# Substitutions in a minibinder against a DUF2267 protein

The starting design is an 89-residue helical minibinder modelled against a DUF2267 domain-containing protein from Bacteroidota.

Target sequence: MSLTFDKIAVKGNEFLKDLSKDLGYPEDTNKAGRVLKVVLHALRNQLTIEENVQLLAQFPLFLKAIYVENWSLHKNDKKPRTMDEFFHEIRKINKQVAQHDFKTDDEIDHAIAVVFMSLRKYVSLGELEDIKAVLPKELKLMLNNVLMI

Starting design: MVEKLLKEIKRVAKKAGKSKKIRKKLERVLKRLLKALGGSSPEIKMMAGIAVRRVIYAAKLKRKRPTPSRERVLAKFFKALERIVRSRQ

Predicted structure:
């Protein structure tokens, strides 16, 4: 695999352009990028390091970079068990994004679903099922709908 | 059997980008679907509730002219709802 930064940037920009359309704010790729980052980082917090490495193996390089950005392994963080706790964690990851980019639980849930649909472009259904299998029951049910497509 | 409701939801969802009245009708039919699932397991009811909220929100995001991306997202969320409803047995 050749490491060509121009090609990586083109693929990343195309992904963000498609994502912004799917999220419902076409042309606002900066917002799409901010939303993508908080959703991915909340997922990162749900998984063990081993599970994260398995997921990362399937990501294109631009997505790997976003996923690992500012990664700190904190042993004291509680993992969300419910949808409400997960939404709260997303808001906590970047309070300014939560205040400006999506304010309601419906907006956050929609963003989670669209981001996970977008990940299916790269991540196998088997890997997504493995991720679902390790989630708490409520979060498992929340993501089950996206994976059934 | 909730298949009649699913067919009505599909028809209404195609038009949901055109007016607020059509989007409100979609919400009413989706609520009737959830009520019809009252005898289902708690897991099925939770998944269906999530899918319904996603369909409603996606329908609100549609423009007057449907774009392929917005139609695709709405269609995918409706398909997920259909599969949940049909798997309740």

The binder engages through helices 3 and 4. On helix 3, Met46, Met47 and Ile50 cover a hydrophobic patch formed by target Met83, Leu141 and Met142, while Arg54 forms a salt bridge with target Asp109. On helix 4, Val73, Lys76 and Phe77 gather around target Met117.

All structures and effects on binding come from computational prediction, not experiment. Each variant is built on and compared with the incumbent, the best design up to that point.

## Helix 3 and the start of helix 4

The first variant combines Y57F and R70M. Binder Tyr57 lies against target Glu107 and His110, and binder Arg70 grazes target Lys21, Gly24 and Pro26. The predicted outcome is a large loss of binding. No reliable pose emerges, and neither substitution can yet be singled out.

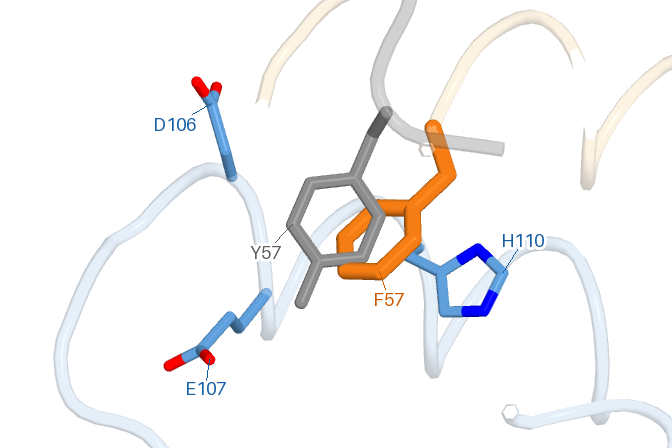
Y57F beside target Asp106, Glu107 and His110, with the old side chain gray, the new one orange and target residues blue. Each close-up shows one of several predicted models, with close polar atoms joined by dashes; some don't hold up in repeat predictions, and the text doesn't count them.

Y57F is next paired with E82K, which reverses a helix 4 charge that has no steady target contact. This variant is dropped, as it is predicted to bind far worse. Its placement on the target is uncertain.

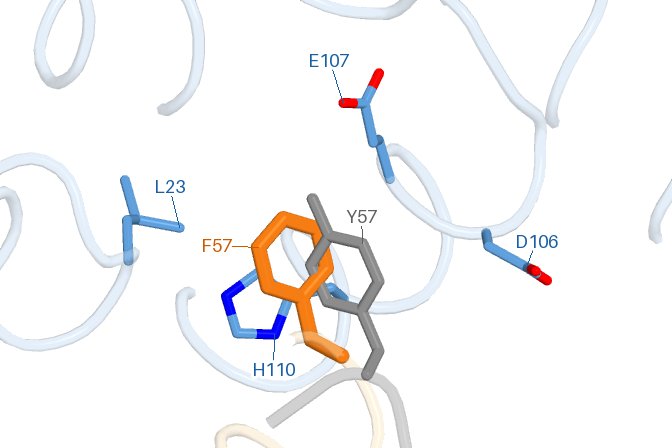
Y57F with target Leu23, Asp106, Glu107 and His110.

R70M alone removes the positive charge at the edge of the target's Gly24 loop. In the model, the change seems to hurt badly. There is no dependable pose, a result that the arginine's faint contacts do not explain.

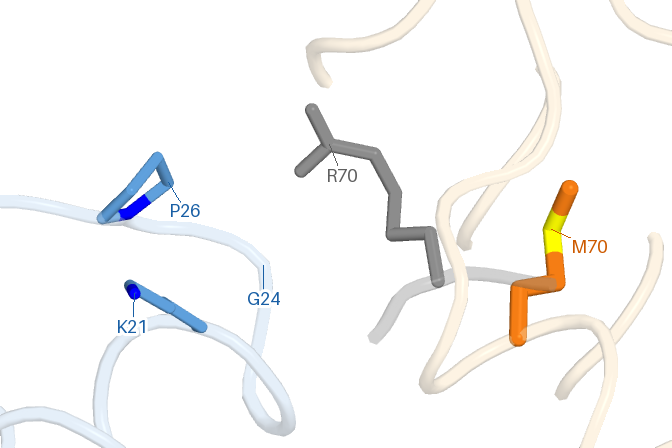
R70M laid onto the incumbent's pose, near target Lys21, Gly24 and Pro26.

Another variant joins Y57F to Q89S, at the binder's last residue, which does not engage the target. Per the model, the pair probably lowers affinity sharply. The complex is again poorly defined.

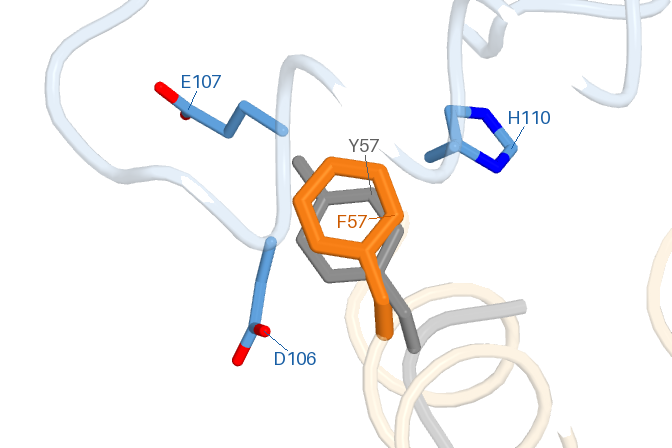
Y57F facing target Asp106, Glu107 and His110.

Y57F by itself removes only the hydroxyl from the ring beside target Glu107 and His110. Judged against the incumbent, its predicted hold is much looser. No convincing pose forms, so this substitution suffices to unsettle the starting design and could account for the earlier pairs containing it.

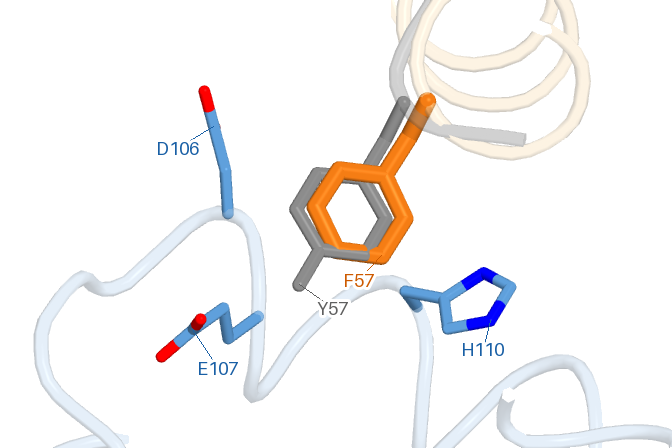
Y57F alongside target Asp106, Glu107 and His110.

V55I, which enlarges a helix 3 residue with no lasting target contact, now accompanies Y57F. With both present, the binder's hold is expected to loosen greatly. The extra methylene does not restore a clear pose.

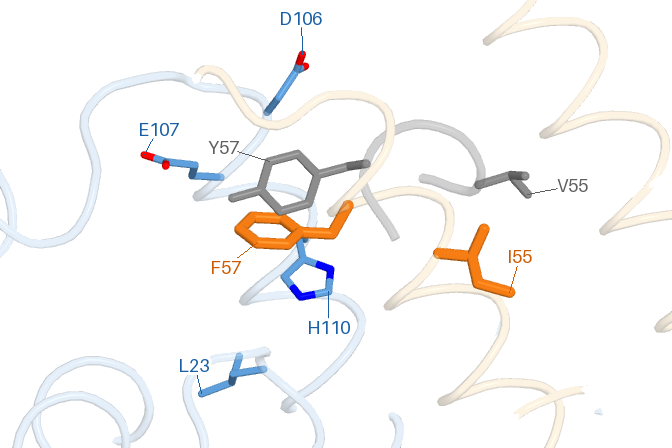
Y57F and V55I, with target Leu23, Asp106, Glu107 and His110.

K18R, a charge-preserving exchange on helix 1 away from the interface, is combined with R70M beside the target's Gly24 loop. The computed outcome is a large loss of binding. As with R70M alone, the pose is unresolved.

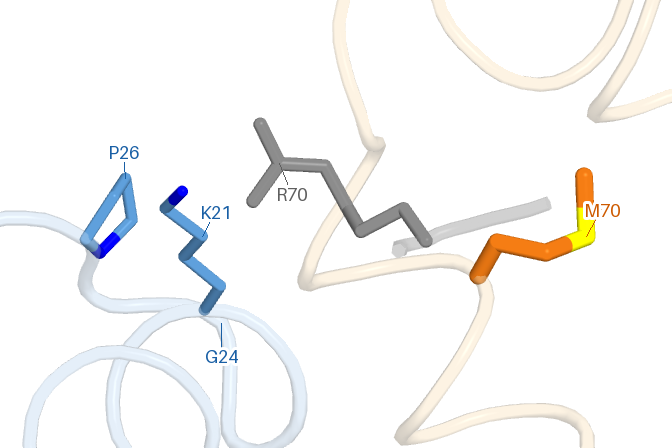
R70M superposed on the incumbent's pose, beside target Lys21, Gly24 and Pro26.

V73R replaces a compact helix 4 side chain that rests on target Asp22 and Met117. The variant is set aside, with far weaker predicted binding. No trustworthy pose is found; arginine may be too long and polar for this space, despite the nearby aspartate.

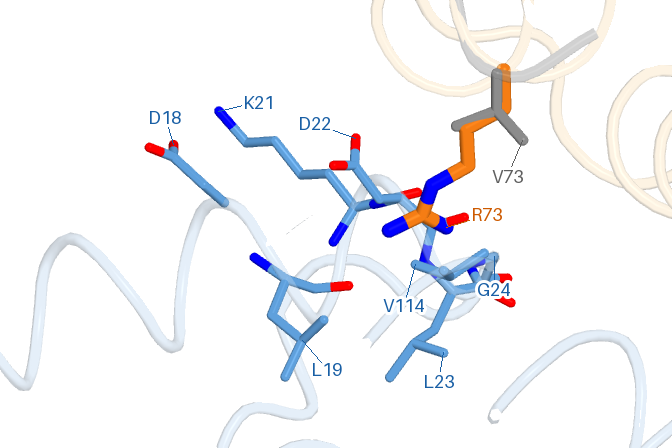
V73R laid onto the incumbent's pose, among target residues including Asp18, Asp22, Leu23 and Val114.

## The loop before helix 3 and the helix itself

G38K adds a side chain at a binder loop position that makes no steady target contact. The change seems to hurt predicted binding severely, and docking becomes uncertain. Glycine permits backbone angles that lysine disfavors, so the turn may depend on it.

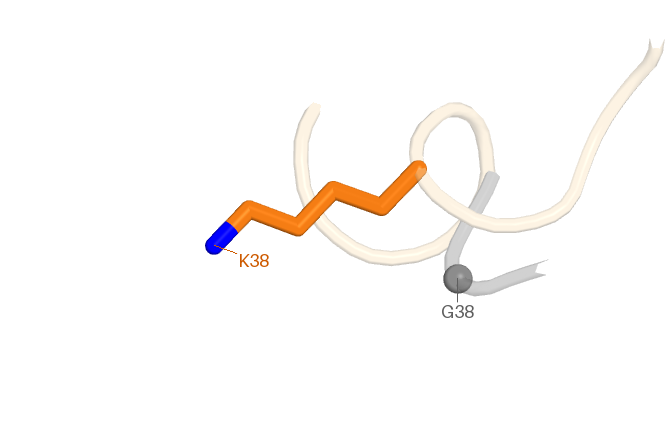
G38K placed on the incumbent's pose, with no target residue close enough to draw.

K45R, at a helix 3 position that does not engage the target, is tested with Y57F. Per the model, affinity probably falls steeply. No reliable pose appears, and the starting design remains the incumbent.

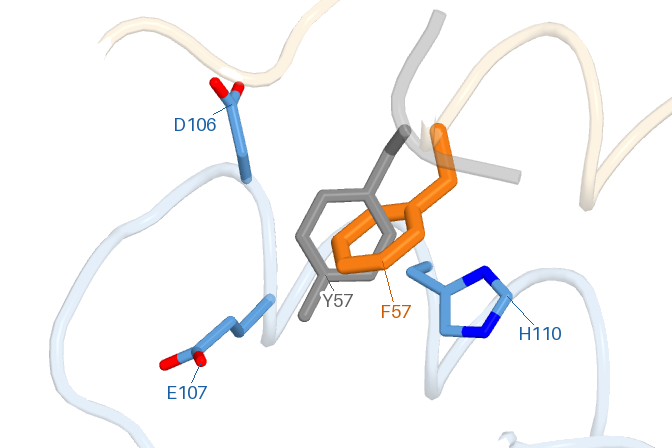
Y57F near target Asp106, Glu107 and His110.

K62Y, at another helix 3 position without steady target contact, is also tested with Y57F. Against the incumbent, this variant's predicted hold is much firmer, and both substitutions are carried forward. Binder Phe57 meets target Asp106 as well as Glu107 and His110, and binder Arg70 settles against target Gly24. Since Y57F alone fares poorly, K62Y makes the difference in this pair, although it is never tested by itself. Tyr62 still does not engage the target, so the contacts do not explain its effect; it may steady the binder's own fold.

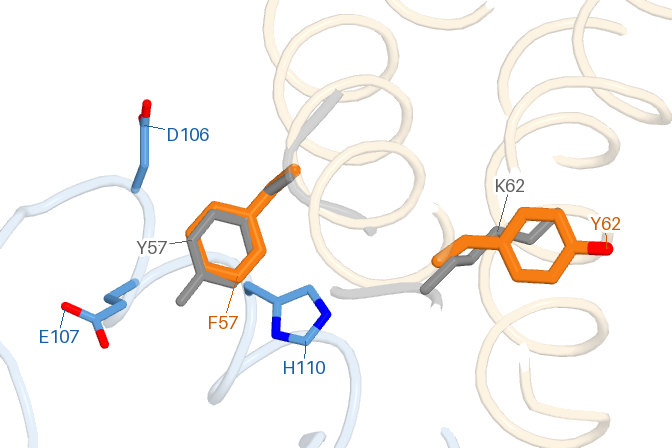
Y57F and K62Y, with target Asp106, Glu107 and His110.

## The two ends of the interface

R70M is now made in the new incumbent, where binder Arg70 rests on target Gly24 and hydrogen-bonds to its backbone. Provided R70M is present, the hold is predicted to tighten, and the substitution is kept. Met70 lies against target Asp22 and Gly24. Binder Arg65 reaches target Pro26 and binder Phe77 reaches target Val114, while binder Ile50 leaves target Met142. A flexible, nonpolar side chain may seat this edge more closely, but only in a suitable background, given its poor showing in the starting design.

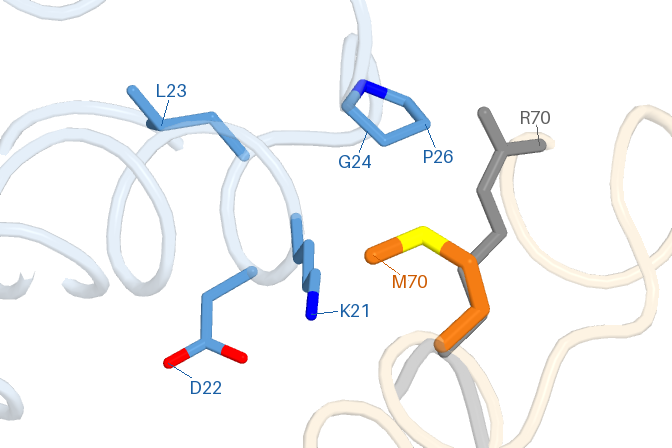
R70M with target Lys21, Asp22, Leu23, Gly24 and Pro26.

E43I and M70I alter opposite ends of the interface, where binder Glu43 touches target Leu141 and binder Met70 touches target Asp22 and Gly24. The predicted outcome is a large loss of binding. The pose shifts, and neither isoleucine holds a contact. Binder Met46, Met47 and Ile50 part from target Glu138, Leu141 and Met83, respectively. Short, branched side chains may lack the necessary reach, though the two effects cannot be separated.

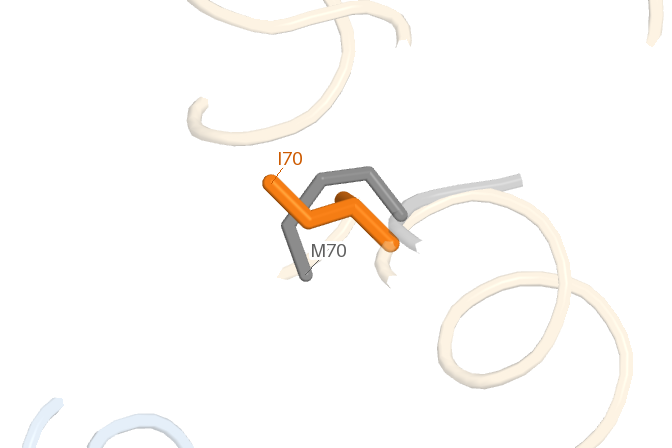
M70I with the previous binder laid onto the new pose and no target residue close enough to draw.

## The central faces of helices 3 and 4

R54F is paired with M70K, which returns a charge beside target Asp22 and Gly24. Binder Arg54 lies against target Ala113, pairs with Asp109 and hydrogen-bonds to the Met142 backbone. The variant is discarded, being predicted to bind far worse, and has no well-defined pose. Phenylalanine can form neither polar bond, which is a plausible cause, but M70K may contribute.

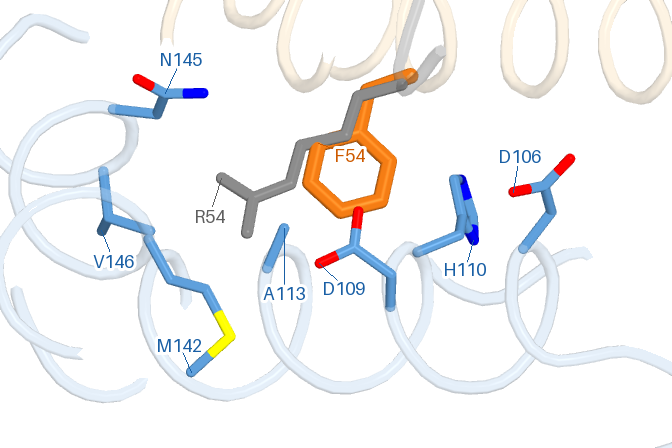
R54F laid onto the incumbent's pose, among target residues including Asp109, Ala113 and Met142.

R53F replaces a binder arginine that only brushes target Met83 and Asp106. The change seems to hurt greatly in the prediction. Phe53 finds no steady partner, binder Glu43 and Met47 lose target Leu141, and binder Met46 loses target Glu138. The arginine's charge may suit this acidic neighborhood better than a rigid ring does.

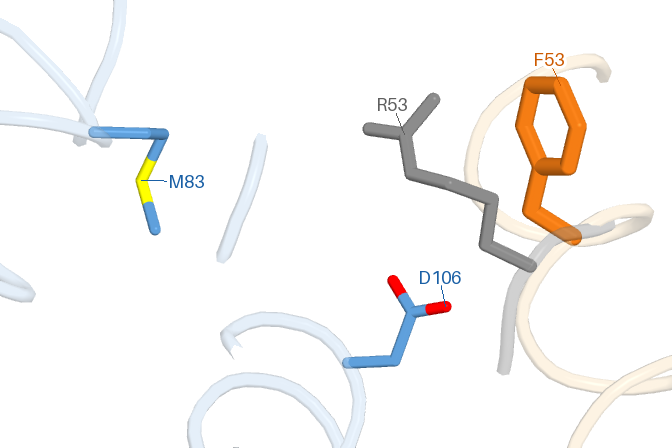
R53F near target Met83 and Asp106.

A80R lengthens a small helix 4 residue that sits against target Met148. Per the model, it probably lowers affinity substantially. Arg80 touches target Met117 and Asn145 and hydrogen-bonds to the latter's backbone. Binder Ile50 trades target Asn145 for Met142, and binder Phe77 gains target Met117, but both Lys76 and Phe77 lose target Ile149. The added bulk may displace the target's C-terminal end, outweighing the new contacts.

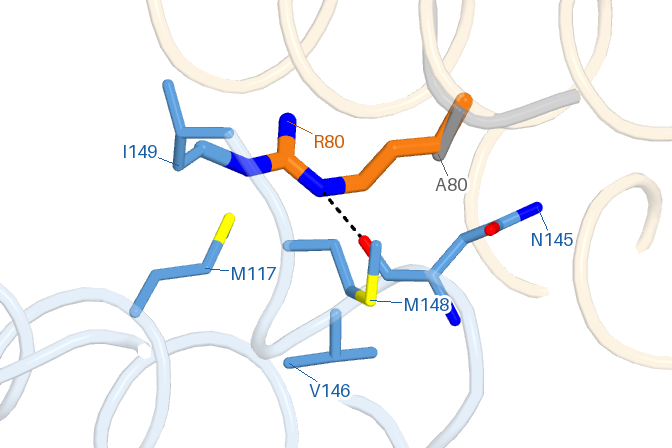
A80R with target Met117, Asn145, Val146, Met148 and Ile149.

## The resulting interface

The best design carries Y57F, K62Y and R70M. It has a confidently modelled interface and is predicted to bind far better than the starting design.

Final design: MVEKLLKEIKRVAKKAGKSKKIRKKLERVLKRLLKALGGSSPEIKMMAGIAVRRVIFAAKLYRKRPTPSMERVLAKFFKALERIVRSRQ

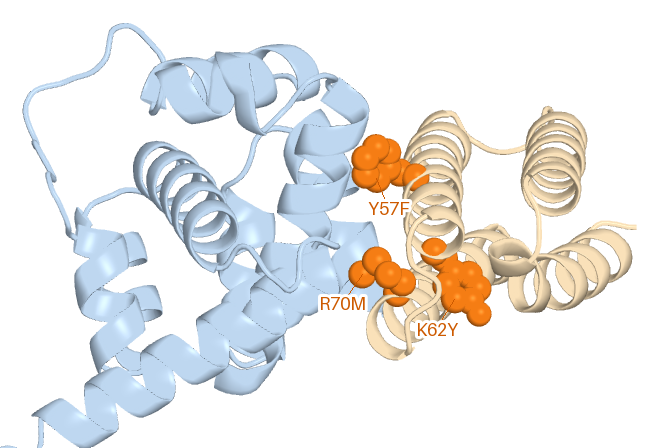
The final complex, with the target pale blue, the binder pale orange and the substituted side chains as orange spheres.

The predictions favor nonpolar side chains at binder positions 46, 47 and 50, over target Met83 and Leu141, and aromatic rings at 57 and 77, against target His110. Binder Arg54 supplies a positive partner for target Asp109, and binder Lys76, Arg83 and Ile84 hold the target's C-terminal end. Of these positions, only 54 and 57 are varied, so the rest are supported by modelled contacts alone.

Compact residues are favored at binder positions 73 and 80, along with glycine at 38 and arginine at 53. Phe57 is favored only together with Tyr62, and Met70, beside target Asp22 and Gly24, only once both are present. The predictions argue against long charged side chains in tight spaces, against replacing the helix 3 arginines at 53 and 54 with phenylalanine, and against assuming that a substitution behaves alike in every background.